User: A surface that mixes charged, polar and greasy groups makes a binder compensate for the water it displaces. How can an antibody Fv do that on the clostridial acyl-coenzyme A thioesterase THEM4?

Target sequence: MEFLYDHMGFACGEQNPQGLHLKFETNGEKVWSTFTPKPEHQGYPGLMHGGLITTVMDEVMARCVNLLGFHGVTARMELRFREGIPIGETIKVEASIVNARKTIVDLEANTYLSNGKLAAEAKARFMVIGKIEEDKKFMNSNNGVKN

Starting Fv: VH: QVQLQQSGADLVRPGASVKLSCTASGFPNNNFFLHWVKQRPEQGLEWIGRIHLSIGVTKYAPKFQDKATLTADTSSNTAYLQLSSLTSEDTAVYYCGRLGEKDSWGQGTTLTVSS VL: DIVMTQSQKLMSTSVGDRVSITCKASQIVTRSLAWYQQKPGQSPKPLIYLASTRHTGVPDRFTGSGSGTDFTLTINNVQSDDLADYFCLQSLRLPSTFGAGTKLELK

Modelled complex:
């Protein structure tokens, strides 16, 4: 499965020195990523910043849109934070498509602690803005994207 | 009881086209990809492509790009595999399937291409 | 294309034995690997997904292991009903690709 990576993107860009450098896996219906927050990712001392939890979940859901051959932008997102995520804790984030139409994709995501406990959950609506091949050509002409 | 029901066996002449069907029933929704797979005894299993049952987006293996056309009818939850310019190499059993966690396969459709 | 290699085409075994069927990917496929059982005249039956997770209803004598490029399906306490072809499938990169299969027969 081909995921759209932006080279300077904060969440998955490999060239962004401040980035999270997320990598994604899939079985064709769900997308996963793992992440281990470092001290510079904390909000309250010792805990991963809620905004960064949001960023990671949003990005994994965006990669689910890629499963359809599209990319899109987040139009709406609702999150519930259930547990604090300690710095150093490896989390697993998974997302899947709830409903898809040609211009709108509804998604859900969950973040789990290493012991399997649910730390956060999200629901989102993305607006489709293009097909990956068309946007990959556009992004390649600007900055180039490696796979 | 989820089920993928495929159309019956077909015998066709070289050069013709054929349209095989796969109807999904018992699934809670149609928000998933339906895959098509070709099986020949000496060649094994080959992935042809996939189609999203709800929105119809497709992807093909390069080997099948000019041989196969995938379509879907969302009102009947039926996917179709059209094979064109048939030759003896197209004689095979064709499966439709949902892959991954909720893996499910149809019973297969035997296609025989014979002069 | 990612080539999936099952080096053994045919394995002969006895009831009660332990059998290991291997599958090697030409590129890293992470844990995006499935195992199937197929008996003559039947469609494939799913056994394992995500390298090691048994599908519902699959006996626990079937276990999957591995990640990356090297994967194994282990059948403990082989039964006569386990006579079939076994093949792997990677689904990380399109086109999804199958191993050529390993036929298991009883002596």
């Amino acid at each position: 499965m081909e995921f759209l990576y932006d080279h300077m993107g904060f969440a998955c860009g490999e060239q962004n020195p401040q980035g999270l450098h997320l990598k994604f896996e899939t079985n064709g219906e769900k997308v996963w990523s793992t992440f281990t927050p470092k001290p510079e990712h904390q909000g309250y001392p010792g805990l991963m910043h809620g905004g960064l939890i949001t960023t990671v979940m949003d990005e994994v859901m965006a990669r689910c849109v890629n499963l359809l051959g599209f990319h899109g932008v987040t139009a709406r997102m609702e999150l519930r934070f259930r547990e604090g995520i300690p710095i150093g804790e490896t989390i697993k984030v998974e997302a899947s498509i709830v409903n898809a139409r040609k211009t709108i994709v509804d998604l859900e995501a969950n973040t789990y602690l290493s012991n399997g406990k649910l730390a956060a959950e999200a629901k989102a609506r993305f607006m489709v803005i293009g097909k990956i091949e068309e946007d990959k050509k556009f992004m390649n002409s600007n900055n180039g994207v490696k796979n | 009881q989820v089920q993928l029901q495929q159309s019956g066996a077909d015998l066709v002449r070289p050069g013709a086209s054929v349209k095989l069907s796969c109807t999904a029933s018992g699934f809670p929704n149609n928000n998933f990809f339906l895959h098509w797979v070709k099986q020949r005894p000496e060649q094994g299993l080959e992935w042809i492509g996939r189609i999203h049952l709800s929105i119809g987006v497709t992807k093909y293996a390069p080997k099948f790009q000019d041989k196969a056309t995938l379509t879907a009818d969302t009102s009947s939850n039926t996917a179709y595999l059209q094979l064109s310019s048939l030759t003896s190499e197209d004689t095979a059993v064709y499966y439709c399937g949902r892959l991954g966690e909720k893996d499910s396969w149809g019973q297969g459709t035997t296609l025989t291409v014979s002069s | 294309d990612i080539v999936m290699t099952q080096s053994q085409k045919l394995m002969s075994t006895s009831v009660g034995d332990r059998v290991s069927i291997t599958c090697k990917a030409s590129q890293i496929v992470t844990r995006s690997l499935a195992w199937y059982q197929q008996k003559p005249g039947q469609s494939p039956k799913p056994l394992i997904y995500l390298a090691s997770t048994r599908h519902t209803g699959v006996p626990d004598r079937f276990t999957g292991s591995g990640s990356g490029t090297d994967f194994t399906l282990t059948i403990n306490n082989v039964q006569s009903d386990d006579l079939a072809d076994y093949f792997c499938l990677q689904s990380l990169r399109l086109p999804s690709t199958f191993g050529a299969g390993t036929k298991l027969e009883l002596k």

Model: Every structure and binding change here is computed from modelled interfaces, not measured. Numbering runs sequentially along each chain, without an antibody scheme. Binder residues are marked VH or VL; all others are the target's.

User: True or false: VL R93W, in CDR-L3, would outperform the starting design.

Model: False, the two are predicted to tie. Neither docks reliably, so neither arginine nor tryptophan can be assigned contacts. The starting design remains the parent, the best so far, on which each variant is built.

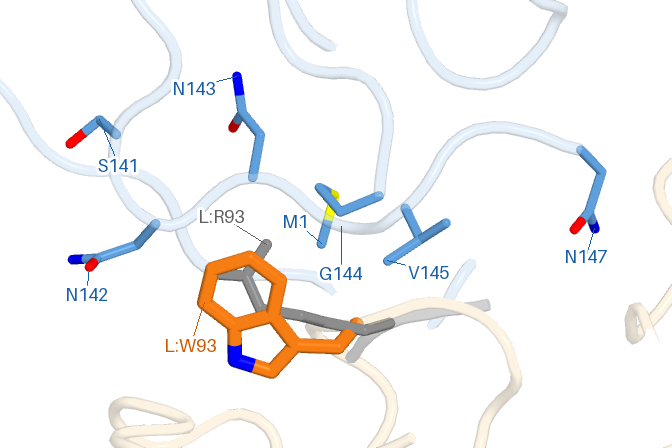
VL R93W is shown with target Met1 and residues from Ser141 to Asn147, the old side chain gray, the new one orange and the target blue. Here and below, any dashes link polar atoms that lie close in one sampled model; a bond that most other predictions lack is treated as absent in the text.

User: Judge VL S32D, in CDR-L1: does binding drop?

Model: Yes, predicted binding drops. The replacement adds a negative charge, but its surroundings are too uncertain to explain the loss.

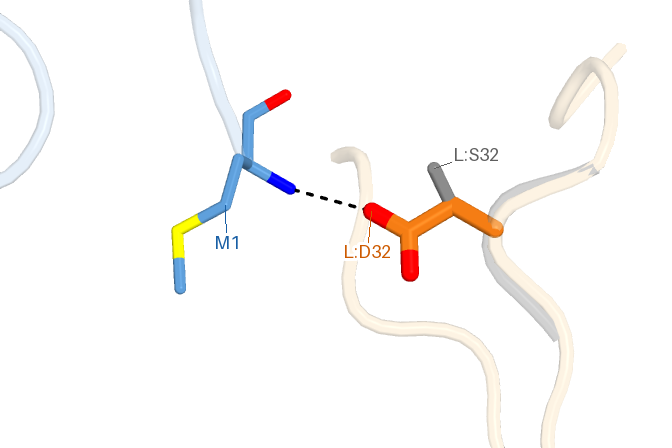
VL S32D appears with target Met1, the old binder laid onto the new pose.

User: Would VL S32L make a stronger or a weaker candidate?

Model: Weaker, the model suggests, again without a dependable structure. Both a charged and a greasy replacement fall short, so serine's small size or hydroxyl may matter.

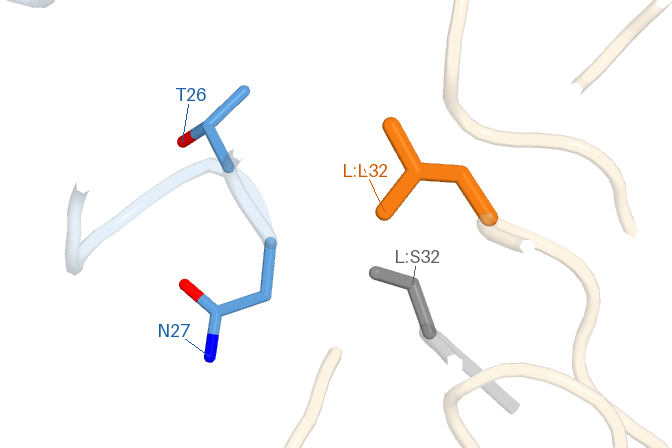
VL S32L is shown with target Thr26 and Asn27.

User: Is VH F33L, in CDR-H1, neutral for binding?

Model: No, it is predicted to be detrimental. An aromatic ring is lost, but the unsettled docking leaves its role unclear.

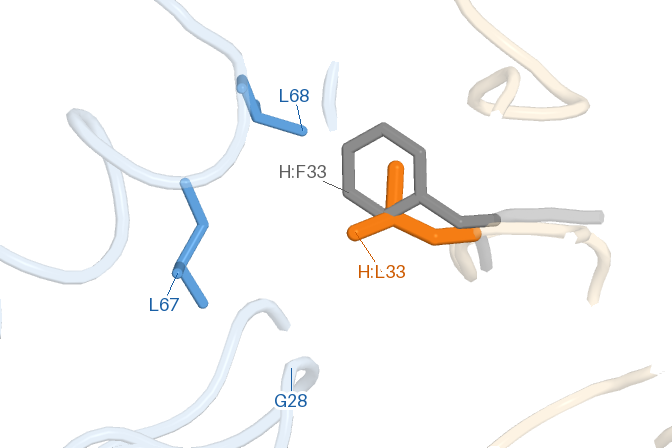
VH F33L is shown with target Gly28, Leu67 and Leu68.

User: Does VH L99E, in CDR-H3, cost us anything?

Model: Yes, computed binding falls, so leucine stays. A hydrophobic side chain becomes an acid, with no trustworthy contacts to show why that hurts.

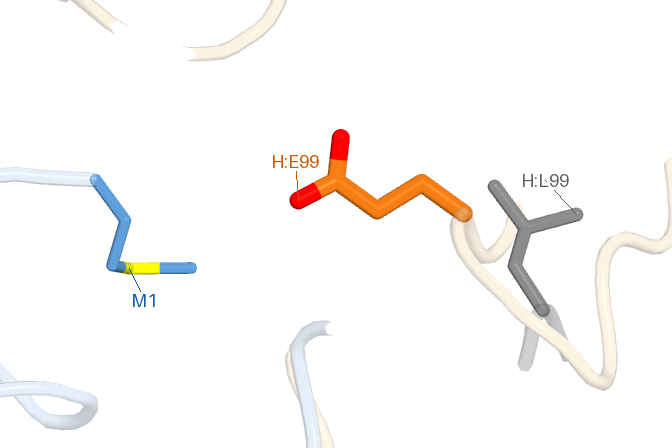
VH L99E is shown with target Met1.

User: VH His52, in CDR-H2, likewise has no assignable partners. Is complex formation favoured or disfavoured by H52F?

Model: Strongly favoured, by prediction. The Fv now takes a well-defined position, with VH Phe52 against target Leu68, Ile97 and Ala100. This nonpolar patch probably suits a phenyl ring better than histidine, whose nitrogens want hydrogen-bond partners. This variant becomes the parent.

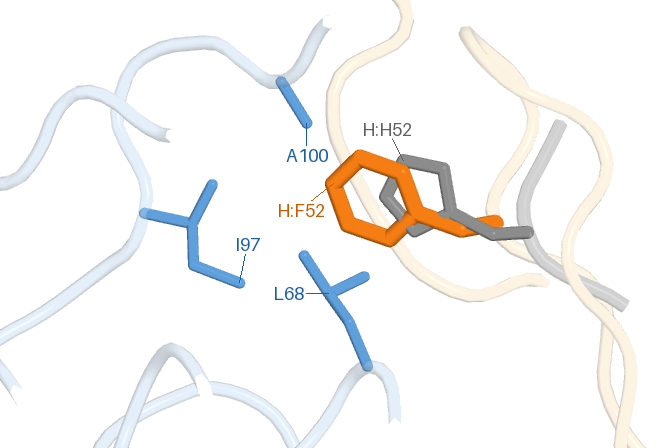
VH H52F is shown with target Leu68, Ile97 and Ala100.

User: VL Leu92, in CDR-L3, only grazes target Glu2, Phe3, Phe24 and Thr26. True or false: L92F would outperform the parent.

Model: False, a tie is expected. The ring rests on target Met1 and VH Val57 gains contact with Leu68, but VL Arg31 stops packing against Glu25. These changes may cancel, and leucine stays.

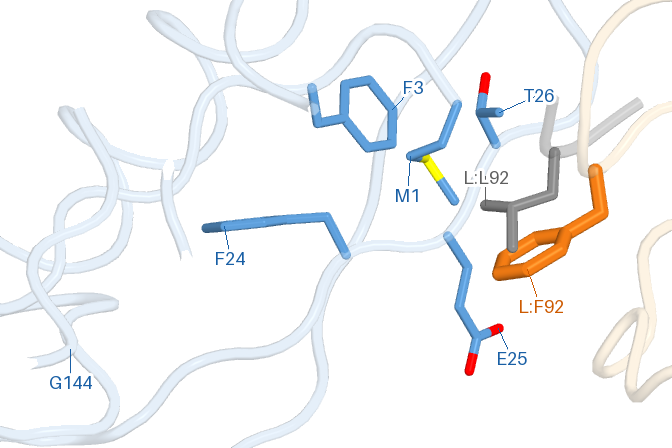
VL L92F is shown with target Met1, Phe3, Phe24, Glu25 and Thr26.

User: VH Gly100, in CDR-H3, just brushes target Asn27. Judge G100S: does binding drop?

Model: No, modelled binding climbs. Serine lies against target Glu29 and hydrogen-bonds to it, while VH Glu101 gains packing with Lys30. A small polar side chain plausibly reaches an acid that glycine cannot. The replacement is carried forward.

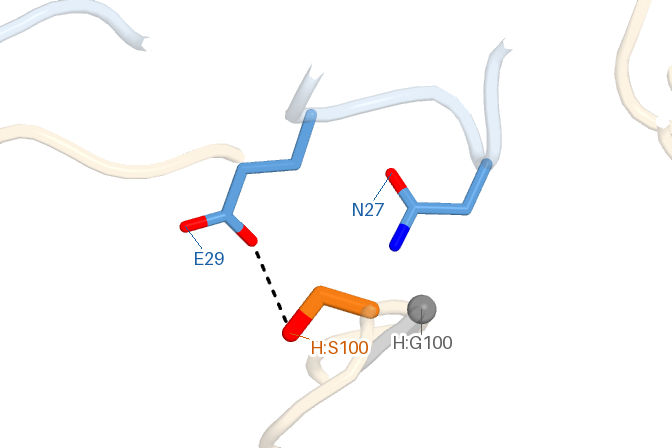
VH G100S is shown with target Asn27 and Glu29.

User: VL Leu50, in CDR-L2, leans on target Trp32. Would L50V be stronger or weaker?

Model: Neither; the prediction is about the same. Valine still meets Trp32, but the Fv shifts. VH gains packing with target Leu68 and Glu29 and a salt bridge to Glu134, while VL Arg31, VL Tyr49 and VL Leu92 lose packing. One chain apparently offsets the other, and the parent stands.

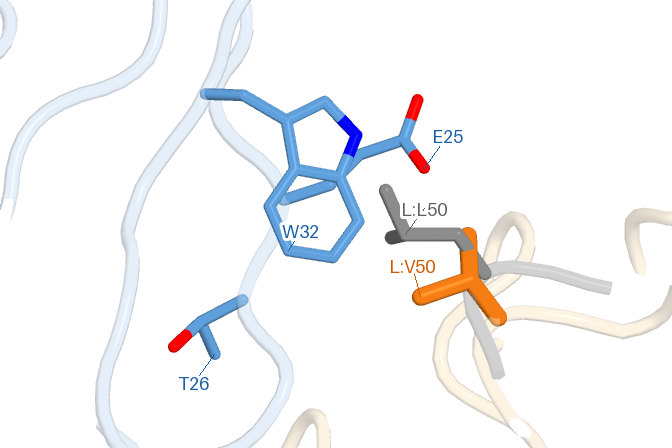
VL L50V is shown with target Glu25, Thr26 and Trp32.

User: VL Arg93 now lies against target Met1. Is R93G a neutral change?

Model: Yes, neutral in the model. Glycine makes no lasting contact, while VL Ser91 settles against target Thr26. The arginine seems dispensable, though the parent keeps it.

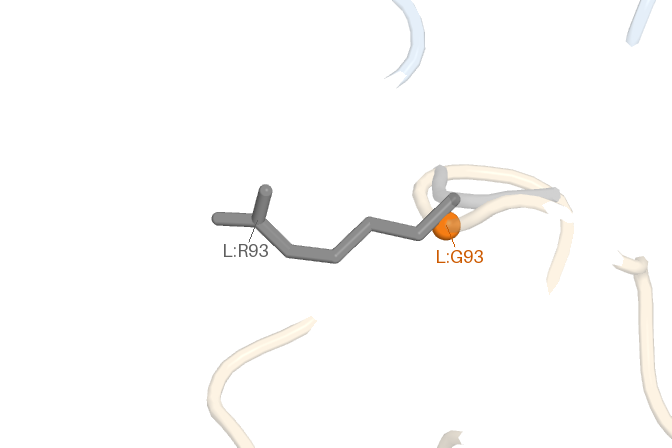
VL R93G appears with the old binder laid onto the new pose and no target residue close enough to draw.

User: VH Asn31, in CDR-H1, nestles against target Val98 and Asn99, hydrogen-bonding to Asn99 and to the backbone of Val98 and Ala100. Does N31Y cost anything?

Model: Yes, some predicted binding is lost. Tyrosine keeps the packing and the Asn99 bond but loses the backbone bonds, which probably need asparagine's compact amide. Elsewhere, VL Thr30 gains a bond to the Phe24 backbone, and VH Glu101 approaches the like-charged Glu29.

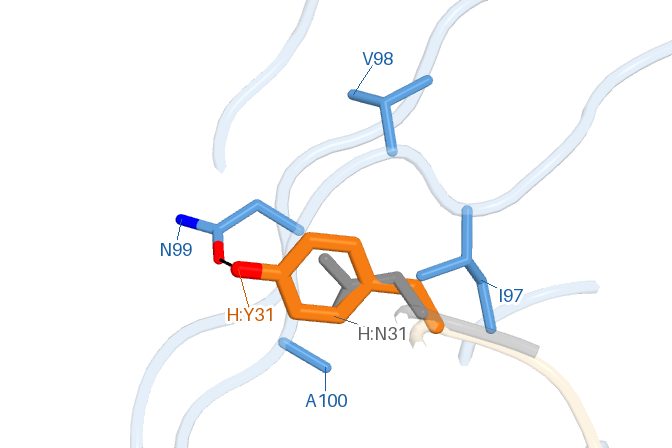
VH N31Y is shown with target Ile97, Val98, Asn99 and Ala100.

User: VH Arg98, in CDR-H3, forms a salt bridge with target Glu29. Does R98E favour or disfavour the complex?

Model: It is computed to disfavour it heavily. Acid now faces acid, VH Ser100 loses its hydrogen bond to Glu29, and VL Leu92 loses packing with Phe3. Swapping attraction for repulsion likely outweighs the new contacts between VH Phe33 and Glu29.

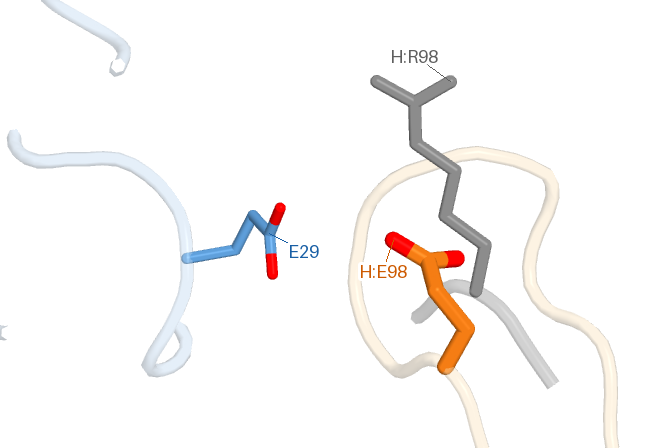
VH R98E is shown with target Glu29.

User: In this parent, VH Phe33 sits against target Leu67 and Leu68. True or false: F33L would bind better here.

Model: False, it is predicted to underperform. Leucine only skims those residues, Gly28 and Glu29, suggesting that it lacks the ring's reach. New contacts elsewhere with target Met1 and Glu25 do not make up the difference.

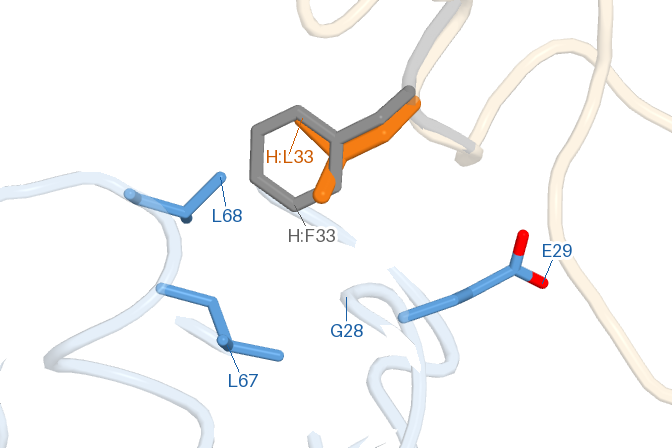
VH F33L is shown with target Gly28, Glu29, Leu67 and Leu68.

User: Return to VH Asn31 and its hydrogen bonds along the target strand. With N31I, does binding drop?

Model: Yes, it drops in the model. Isoleucine touches target Ile97 and Val98, but its side chain cannot hydrogen-bond. Packing also rearranges elsewhere, with VH Phe52 losing Ala100. Both replacements here forfeit the backbone bonds, making that the likeliest shared cause.

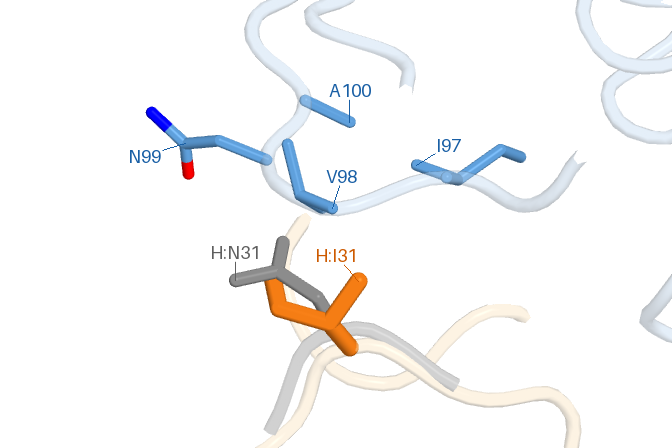
VH N31I is shown with target Ile97, Val98, Asn99 and Ala100.

User: Would VH F33I, replacing the ring on target Leu67 and Leu68, be stronger or weaker?

Model: Much weaker, by prediction. Isoleucine loses both leucines and makes only glancing contact with Gly28 and Glu29. Branching next to the backbone may leave it even less able than leucine to cover this patch.

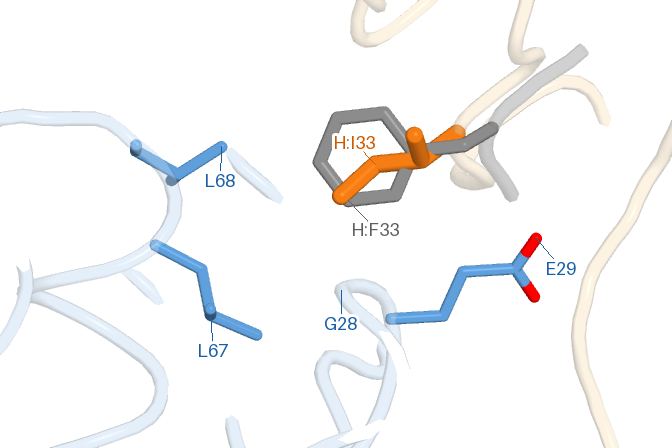
VH F33I is shown with target Gly28, Glu29, Leu67 and Leu68.

User: VH Glu101, in CDR-H3, presses against target Lys30 and forms a salt bridge with it. Is E101D neutral?

Model: No, it is predicted to be beneficial, and it is kept. Aspartate preserves both interactions, while VH Ser100 loses its hydrogen bond to Glu29. A shorter acid might be easier to hold in place, but the contacts do not explain the gain.

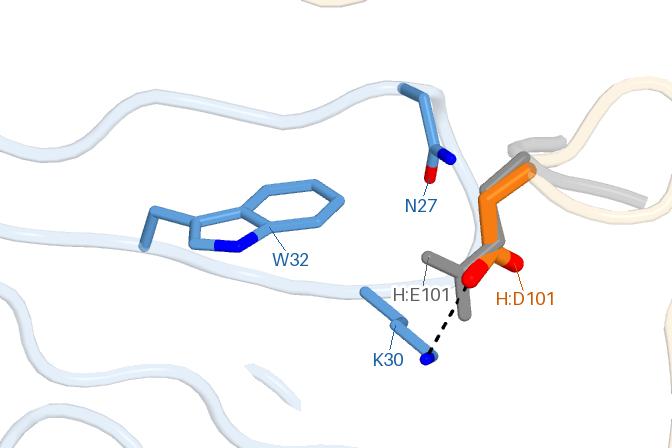
VH E101D is shown with target Asn27, Lys30 and Trp32.

User: Which design is best overall?

Model: The one combining VH H52F, G100S and E101D. It has a confidently modelled interface and is predicted to bind far better than the start.

Final Fv: VH: QVQLQQSGADLVRPGASVKLSCTASGFPNNNFFLHWVKQRPEQGLEWIGRIFLSIGVTKYAPKFQDKATLTADTSSNTAYLQLSSLTSEDTAVYYCGRLSDKDSWGQGTTLTVSS VL: DIVMTQSQKLMSTSVGDRVSITCKASQIVTRSLAWYQQKPGQSPKPLIYLASTRHTGVPDRFTGSGSGTDFTLTINNVQSDDLADYFCLQSLRLPSTFGAGTKLELK

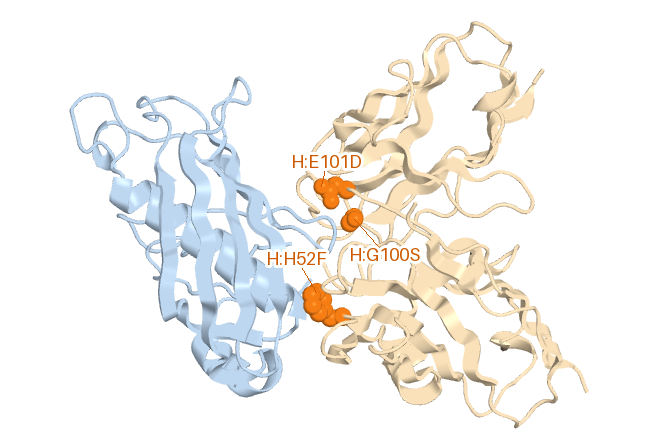
The final complex shows the target in pale blue, the binder in pale orange and the side chains changed by VH H52F, G100S and E101D as orange spheres.

User: What does this target want from a binder?

Model: The predictions favour phenylalanines at VH 33 and 52, covering target Leu67, Leu68, Ile97 and Ala100, with VH Asn31 bonding to the nearby strand's backbone. In CDR-H3 they favour complementary charges, VH Arg98 for Glu29 and the short VH Asp101 for Lys30. VH Ser100 is preferred to glycine, perhaps for its packing against Glu29, which outlasts its hydrogen bond.

VL 50, 92 and 93 tolerate the replacements tried, without predicted gain. VL Ser32, which bonds to the Thr26 backbone in the final model, seems best kept. The predictions argue against acids at VH 98 or 99, branched aliphatic residues at VH 33, and giving up the backbone bonds of VH Asn31 for bulk.